# Editing a minibinder against a bacterial transcriptional activator domain

The target is a bacterial transcriptional activator domain-containing protein from Pseudonocardiaceae, possibly a single domain of it, and the binder is a helical miniprotein of 76 residues.

Target: MRFTECSFDLKEFQEQAALGRSALAAGRYEDAARLLRAALRLWRGPALTGVSEHLAAAEAPRLEEARIAALESRIEADLALGRHAQLLPELTRLVRRHPLRERFRAQLMTTFSRCDRQADALVLYEEGRRMLADELGIDPGSLLREVRLAILTENR

Starting design: MSRLYEFFERTGNEHFAEALRSFREAYESGNLKKAAAYALYLYDNISDAPEEASDDEELEEFEEELFRAYERLKSS

The predicted pose of the binder on its target:
Amino acid sequence: MRFTECSFDLKEFQEQAALGRSALAAGRYEDAARLLRAALRLWRGPALTGVSEHLAAAEAPRLEEARIAALESRIEADLALGRHAQLLPELTRLVRRHPLRERFRAQLMTTFSRCDRQADALVLYEEGRRMLADELGIDPGSLLREVRLAILTENR
Amino acid sequence: MSRLYEFFERTGNEHFAEALRSFREAYESGNLKKAAAYALYLYDNISDAPEEASDDEELEEFEEELFRAYERLKSS
Repeated sequence: MRFTECSFDLKEFQEQAALGRSALAAGRYEDAARLLRAALRLWRGPALTGVSEHLAAAEAPRLEEARIAALESRIEADLALGRHAQLLPELTRLVRRHPLRERFRAQLMTTFSRCDRQADALVLYEEGRRMLADELGIDPGSLLREVRLAILTENR
Repeated sequence: MSRLYEFFERTGNEHFAEALRSFREAYESGNLKKAAAYALYLYDNISDAPEEASDDEELEEFEEELFRAYERLKSS
């Protein structure tokens, strides 16, 4: 069974993640969060360190992106369930590790806003905008700008 | 890389088409650090680019290509 162990685990992950996304699209947020957590648990294996994440990044960028997409979907389900307070430490770490990934930053901004910390959300946006301007000479994409606009127009 | 440019043109995503043009310009001018930063940005955000996804497998190929470009260029 030298080559099928990795293939088997990937297939199970893909199946669980697909079920979770289907539940998310159907508005079944509790089911979505549960299924996506189960799928993400497959990546942790026996290693509770950073070894699994490093190994995935070294072997297959496609596998790492699939893991990140499932994580984004799980966070979306948790936000729909009102779990914003528990998400703050996790999303803060994710933005630190993936500073150019605008969806994580947008999710953290939304999380701050739902915690009644709109000022912190706007600071987070400005930090991202400055980083993109300084390093790449570009503006943020529409996802991030739309979240900012929603926060600015939410409370007067 | 020309397939990726055609992809953004086909989907009407000017923001990412501009980022890809900037990647190419940085690479051709020898600014490899900046080229690597553009590749990473595109890799991190391409899954949010298409409003109308044409093919999940095509998107995965672009993601892999972008990450490999980033890895090569950051080590230069």

The binder meets the target mainly through its third helix. There, Tyr41 lies against the target's Leu100, Leu132, Leu136 and Ile138 and hydrogen-bonds to Glu102, flanked by binder Tyr38 and Leu40. Binder Tyr43 and Asn45 hydrogen-bond to the target's backbone, while Asp44 and Asp48 form salt bridges with its Arg101 and Arg103. From neighbouring helices, binder His15 reaches target Gly141, and binder Glu63 and Phe67 meet target Glu65 and Pro61, respectively.

All structures and binding effects here are computed, and experiments would be needed to confirm them. Each mutant is built on the running best, initially the starting design, and compared with it.

## Lys34His, Asn45Lys and Glu63Tyr

The thing to know about Lys34His, Asn45Lys and Glu63Tyr is that together they greatly weaken the predicted interaction. Lys34 only grazes the target, and Glu63 sits near the like-charged target Glu65, but Asn45 hydrogen-bonds to the backbone of target Leu100 and Glu102. Losing those bonds may be costly, though the mutant cannot be docked reliably enough to tell.

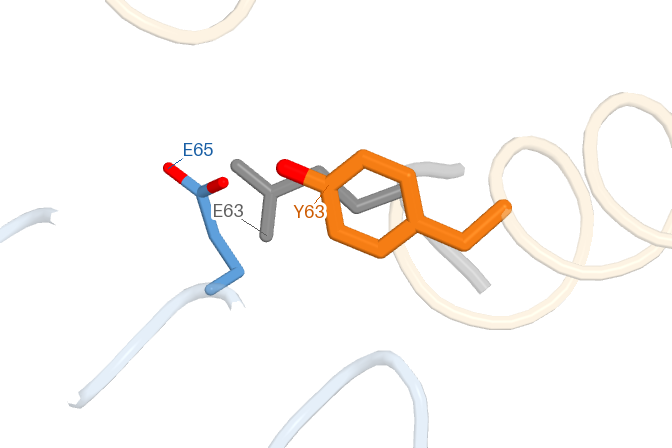
Glu63Tyr near target Glu65, overlaid on the earlier design's pose, with the old side chain gray, the new one orange and target residues blue. Here and below, any dashes link polar atoms that lie close in one sampled model; the discussion ignores those that don't recur across predictions.

## Tyr38Leu

When you put Tyr38Leu into the binder, predicted affinity rises. Tyrosine touches target Leu136 and hydrogen-bonds to its backbone. Leucine gives up that bond but contacts both Leu136 and Ile138, and the binder's Lys34 and Ala37 now settle against Leu136 too. The smaller, nonpolar side chain probably lets the helix fit this greasy patch more closely. This mutant becomes the running best.

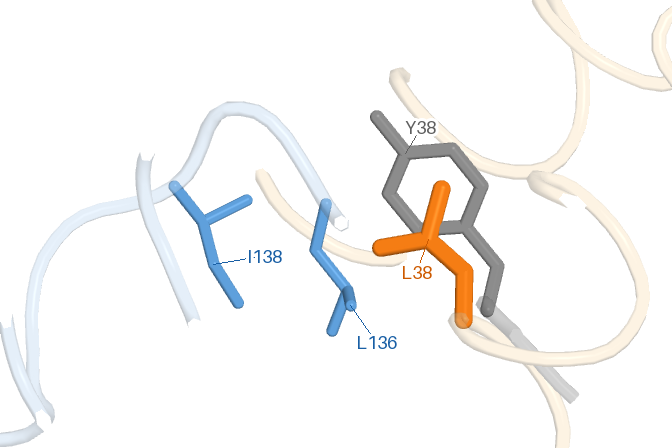
Tyr38Leu beside target Leu136 and Ile138.

## Ala37Tyr, Leu38Ile and Asn45Ile

If Ala37Tyr, Leu38Ile and Asn45Ile are applied, predicted binding drops sharply. No trustworthy complex emerges. Tyrosine might crowd target Leu136 where alanine fits, and isoleucine at binder position 45 cannot make asparagine's side-chain hydrogen bonds, but the effects cannot be separated.

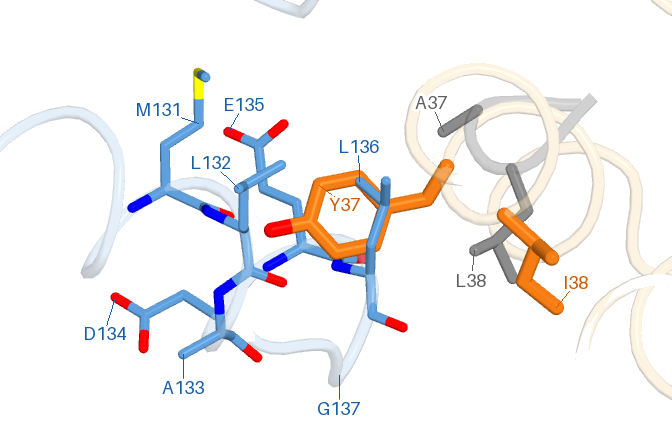
Leu38Ile and Ala37Tyr, overlaid on the earlier pose, with the target stretch from Met131 to Gly137.

## Leu38Phe, Glu63Tyr and Phe67Ile

Carrying Leu38Phe, Glu63Tyr and Phe67Ile, the binder forms a modelled interaction far weaker than that of the running best. Phe38 still reaches target Leu136 and Ile138, and Ile67 still meets target Pro61, while Tyr63 finds no lasting partner. However, binder Lys34 and Ala37 leave Leu136, and binder Leu40 leaves target Leu100. A ring at position 38 may hold the helix away, although the other edits could contribute.

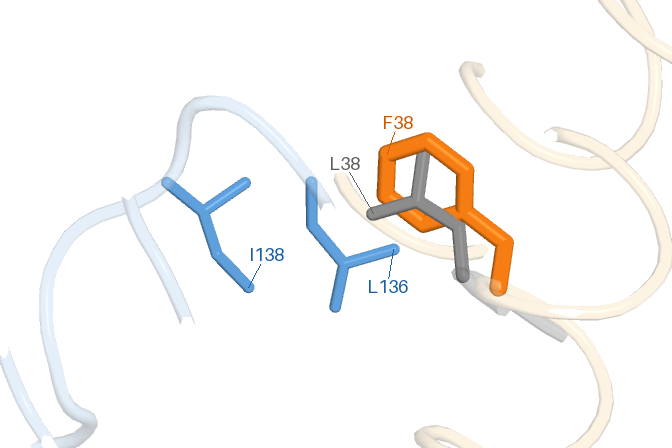
Leu38Phe beside target Leu136 and Ile138.

## Ala19Arg, Ala37Val and Asp44Gly

The Ala19Arg, Ala37Val and Asp44Gly mutant shows greatly reduced predicted binding. Its placement is uncertain, so any explanation is tentative. Arginine brings bulk and charge where Ala19 just brushes target Ile138, and valine adds branching beside target Leu136. Glycine removes the salt bridge to target Arg101 and tends to destabilize helices.

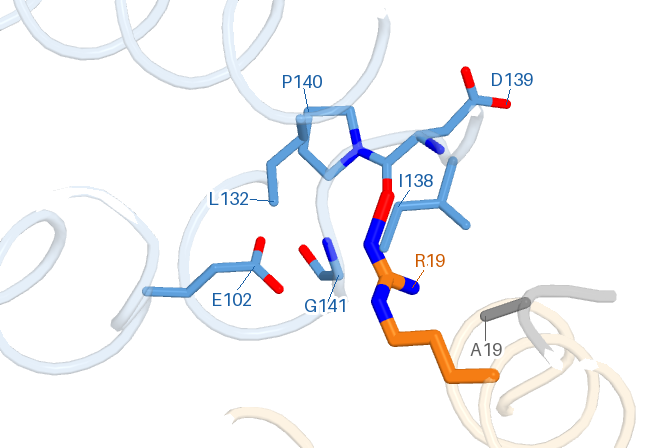
Ala19Arg with target Glu102, Leu132 and the loop from Ile138 to Gly141.

## Asp48Phe

The thing to know about Asp48Phe is that it weakens the predicted interaction. Phenylalanine rests against target Arg103, where aspartate forms a salt bridge. A ring can lie along an arginine side chain, but here that seems a poor trade for an opposite charge.

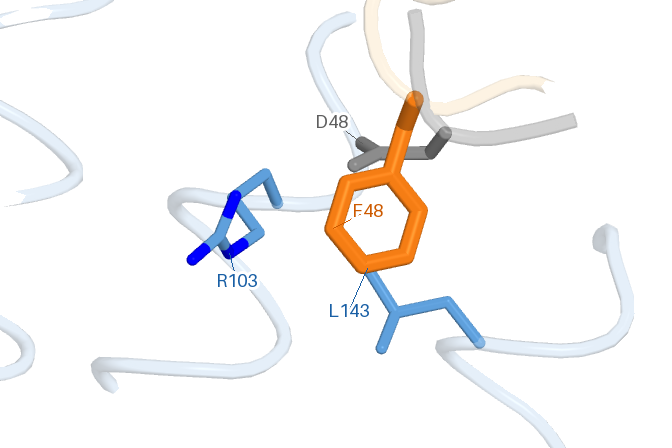
Asp48Phe with target Arg103 and Leu143.

## His15Tyr, Tyr43Arg and Asn45Tyr

When you put His15Tyr, Tyr43Arg and Asn45Tyr into the binder, predicted affinity falls steeply. The original side chains touch target Gly141 and hydrogen-bond to the target backbone at Pro61, Leu100 and Glu102. Backbone bonds demand precise reach, which the replacements may lack, but there is no dependable bound structure to check.

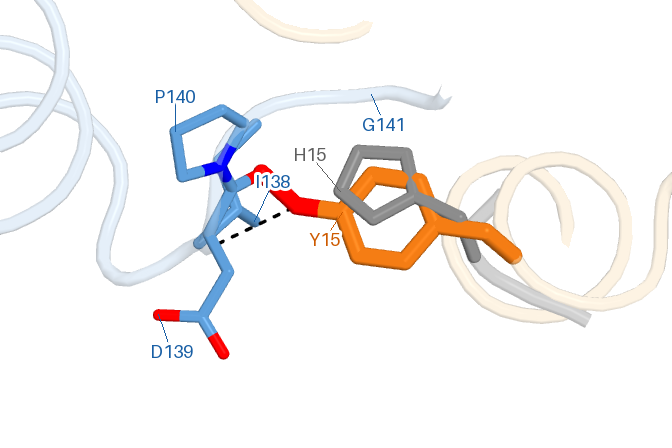
His15Tyr beside the target loop from Ile138 to Gly141.

## Ala19Ile, Tyr41Lys and Asn45Lys

If Ala19Ile, Tyr41Lys and Asn45Lys are applied, binding is expected to go far down. The model finds no convincing fit. Lysine at 41 would put a charge among the target's leucines and Ile138, where the tyrosine ring normally lies. That is a plausible cause, though Asn45 is also lost and position 19 grows.

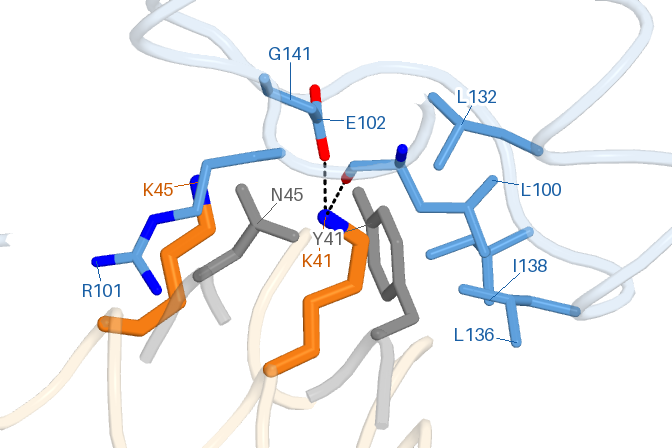
Tyr41Lys and Asn45Lys with target residues including Leu100, Glu102, Leu132, Leu136 and Ile138.

## Leu38Lys

Carrying Leu38Lys, the binder is predicted to hold the target far more weakly than the running best does. Lysine touches target Leu136 and hydrogen-bonds to its backbone, as the original tyrosine does, but misses Ile138. Binder Lys34 gains a bond to the backbone of target Glu135, yet it and Ala37 lose their packing against Leu136. This patch appears to reward a close nonpolar fit over extra hydrogen bonds.

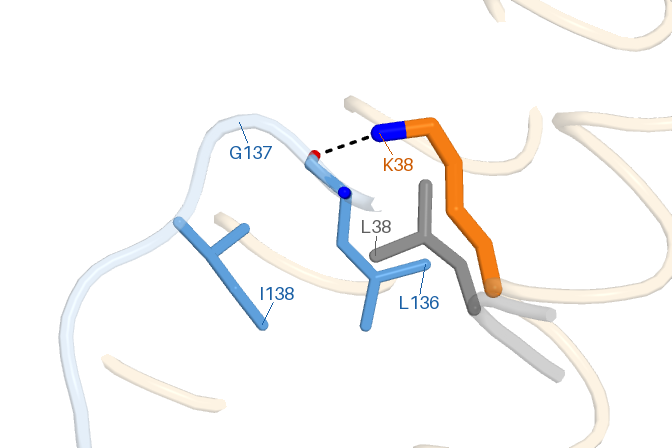
Leu38Lys beside target Leu136, Gly137 and Ile138.

## Tyr43Arg

The Tyr43Arg mutant shows much poorer predicted binding. Arginine might seem a natural partner for target Glu65, but it only skims that residue, and tyrosine's hydrogen bond to the target Pro61 backbone disappears. Binder Ala37 and Leu38 also lose contact with target Leu136 and Ile138, respectively, suggesting that Tyr43 helps seat the whole helix.

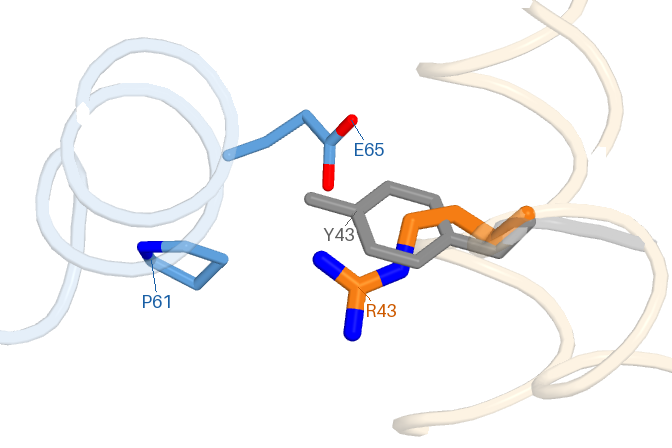
Tyr43Arg with target Pro61 and Glu65.

## Asn45Ile

The thing to know about Asn45Ile is that, even alone, it severely weakens the predicted interaction. The backbone bonds to target Leu100 and Glu102 vanish, and isoleucine makes no persistent contact. The binder moves, bringing its Glu18 against target Ile138 and the like-charged Asp139, where it bonds to the backbone. Binder Ala37, Leu38 and Leu40 all lose hydrophobic contacts. Asn45 therefore appears to fix the binder's position, which may help explain the earlier mutants that replace it.

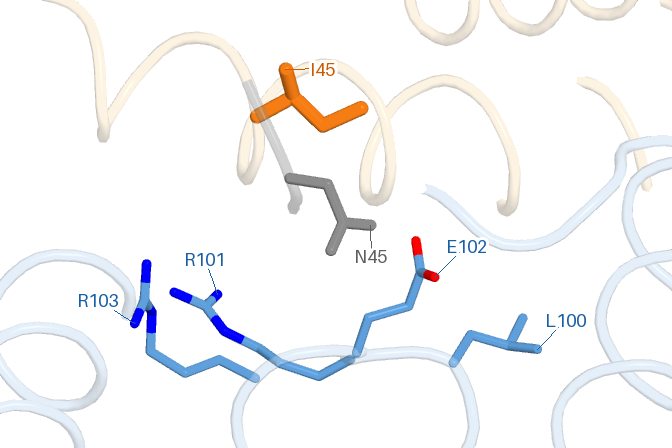
Asn45Ile beside the target stretch from Leu100 to Arg103.

## Tyr43Leu, Asn45Arg and Phe67Tyr

When you put Tyr43Leu, Asn45Arg and Phe67Tyr into the binder, predicted affinity falls. Neither Leu43 nor Arg45 engages the target consistently, and the binder again repositions, loosening Ala37, Leu38 and Leu40. Tyr67 spreads across target Pro61, Arg62 and Glu65, while binder His15 and Glu18 gain contacts along target Ile138 to Pro140. These gains may cushion the loss, but do not make up for it.

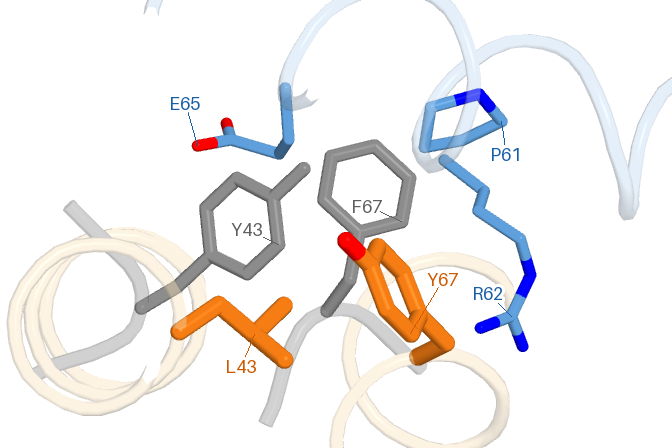
Phe67Tyr and Tyr43Leu with target Pro61, Arg62 and Glu65.

## Tyr41Pro, Tyr43Met and Phe67Ser

If Tyr41Pro, Tyr43Met and Phe67Ser are applied, computed binding goes down heavily. No credible binding arrangement is found. The edits strip aromatic rings from both the target's hydrophobic patch and its Pro61 region, and proline probably distorts the binder's main contact helix as well.

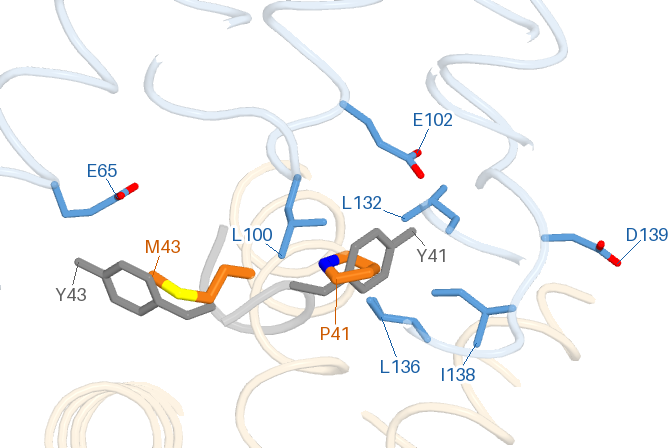
Tyr41Pro and Tyr43Met, overlaid on the earlier pose, with target residues including Glu65, Leu100, Glu102 and Leu136.

## Leu40Phe

Carrying Leu40Phe, the binder forms a weaker predicted interaction than the running best. Leucine nestles against target Leu100, whereas phenylalanine holds no stable contact. Binder Tyr41 also loses Leu100, and Ala37 and Leu38 lose some of their packing, despite new contacts at binder His15 and Asp48. The ring is probably the wrong shape for this spot.

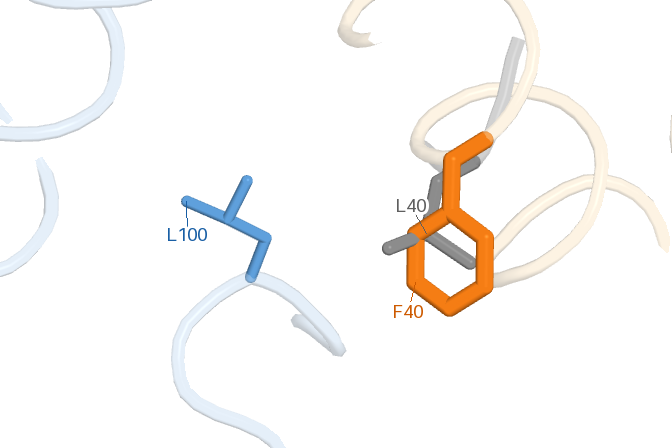
Leu40Phe beside target Leu100.

## Ala37Leu, Glu63Gln and Phe67Trp

The Ala37Leu, Glu63Gln and Phe67Trp mutant shows improved predicted binding. Leu37 keeps the contact with target Leu136, and Trp67 the one with target Pro61, each offering more nonpolar surface. Gln63 lies only lightly against target Glu65 and removes a pairing of negative charges. Any of these could help, and no mutant tests them singly. All three are carried forward in the new running best.

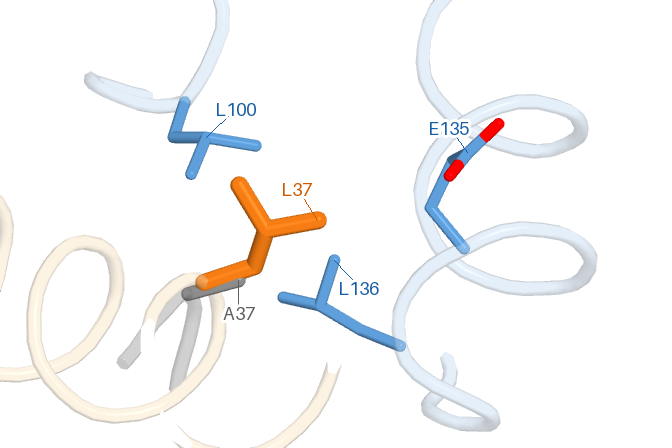
Ala37Leu with target Leu100, Glu135 and Leu136.

## Asp44Glu

The thing to know about Asp44Glu is that it leaves the predicted interaction about the same. Glutamate stays against target Arg101 but no longer forms the salt bridge. That exact pairing seems dispensable when the charge and packing remain. The running best keeps Asp44.

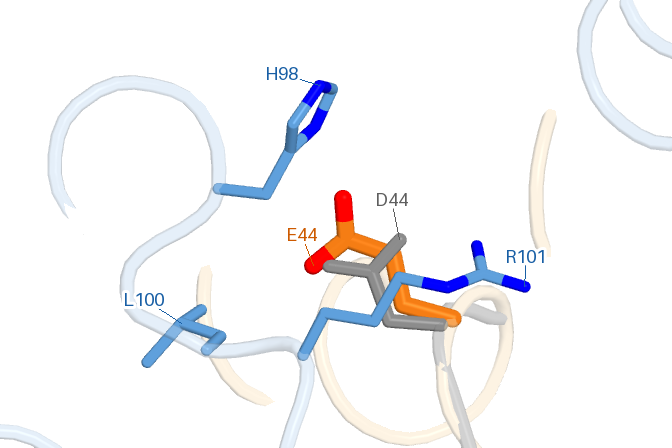
Asp44Glu with target His98, Leu100 and Arg101.

## Ala53Leu

When you put Ala53Leu into the binder, predicted affinity roughly holds. Position 53 lies in a binder loop, and neither side chain makes sustained contact with the target, which likely explains the indifference. The edit is not kept.

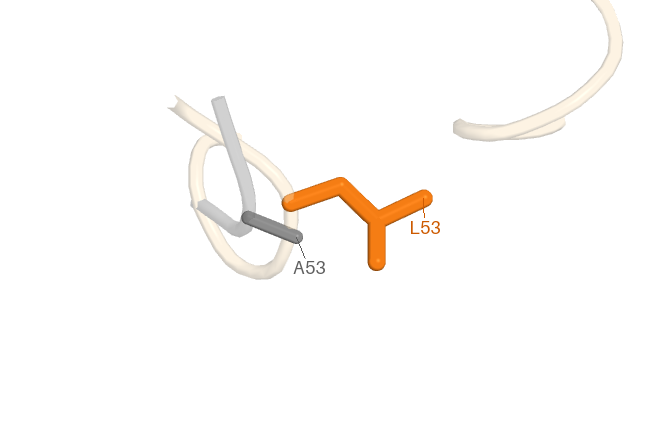
Ala53Leu, with no target residue near enough to be drawn.

## The final design

The best design overall carries Ala37Leu, Tyr38Leu, Glu63Gln and Phe67Trp. It is predicted to bind far better than the start, with a confidently modelled interface that also includes a salt bridge from binder Glu64 to target Arg62.

Final design: MSRLYEFFERTGNEHFAEALRSFREAYESGNLKKAALLALYLYDNISDAPEEASDDEELEEFQEELWRAYERLKSS

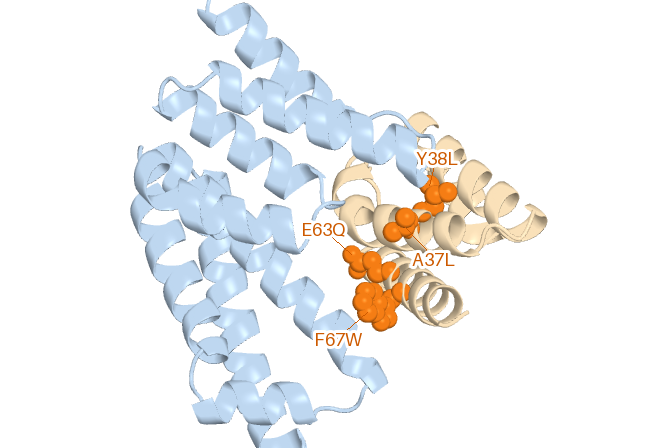
The final complex, with the target pale blue, the binder pale orange and side chains that differ from the start as orange spheres.

## What this target wants

The predictions favor a close hydrophobic fit over the target's Leu100, Leu132, Leu136 and Ile138. On the binder, that means leucine at 38 and 40, with Tyr41 in the middle, although Tyr41 is only ever replaced alongside other edits. They also favor keeping binder Asn45 and Tyr43, whose hydrogen bonds to the target backbone appear to set the helix in place.

Around this core, the models prefer an acidic binder residue at 48 facing target Arg103, and accept either aspartate or glutamate at 44. Binder Leu37, a neutral Gln63 near target Glu65 and Trp67 over target Pro61 are favored as a set.

The changes to avoid, on these predictions, are lysine or an aromatic ring at binder position 38, phenylalanine at 40 or 48, and replacements that sacrifice the backbone bonds from 43 and 45.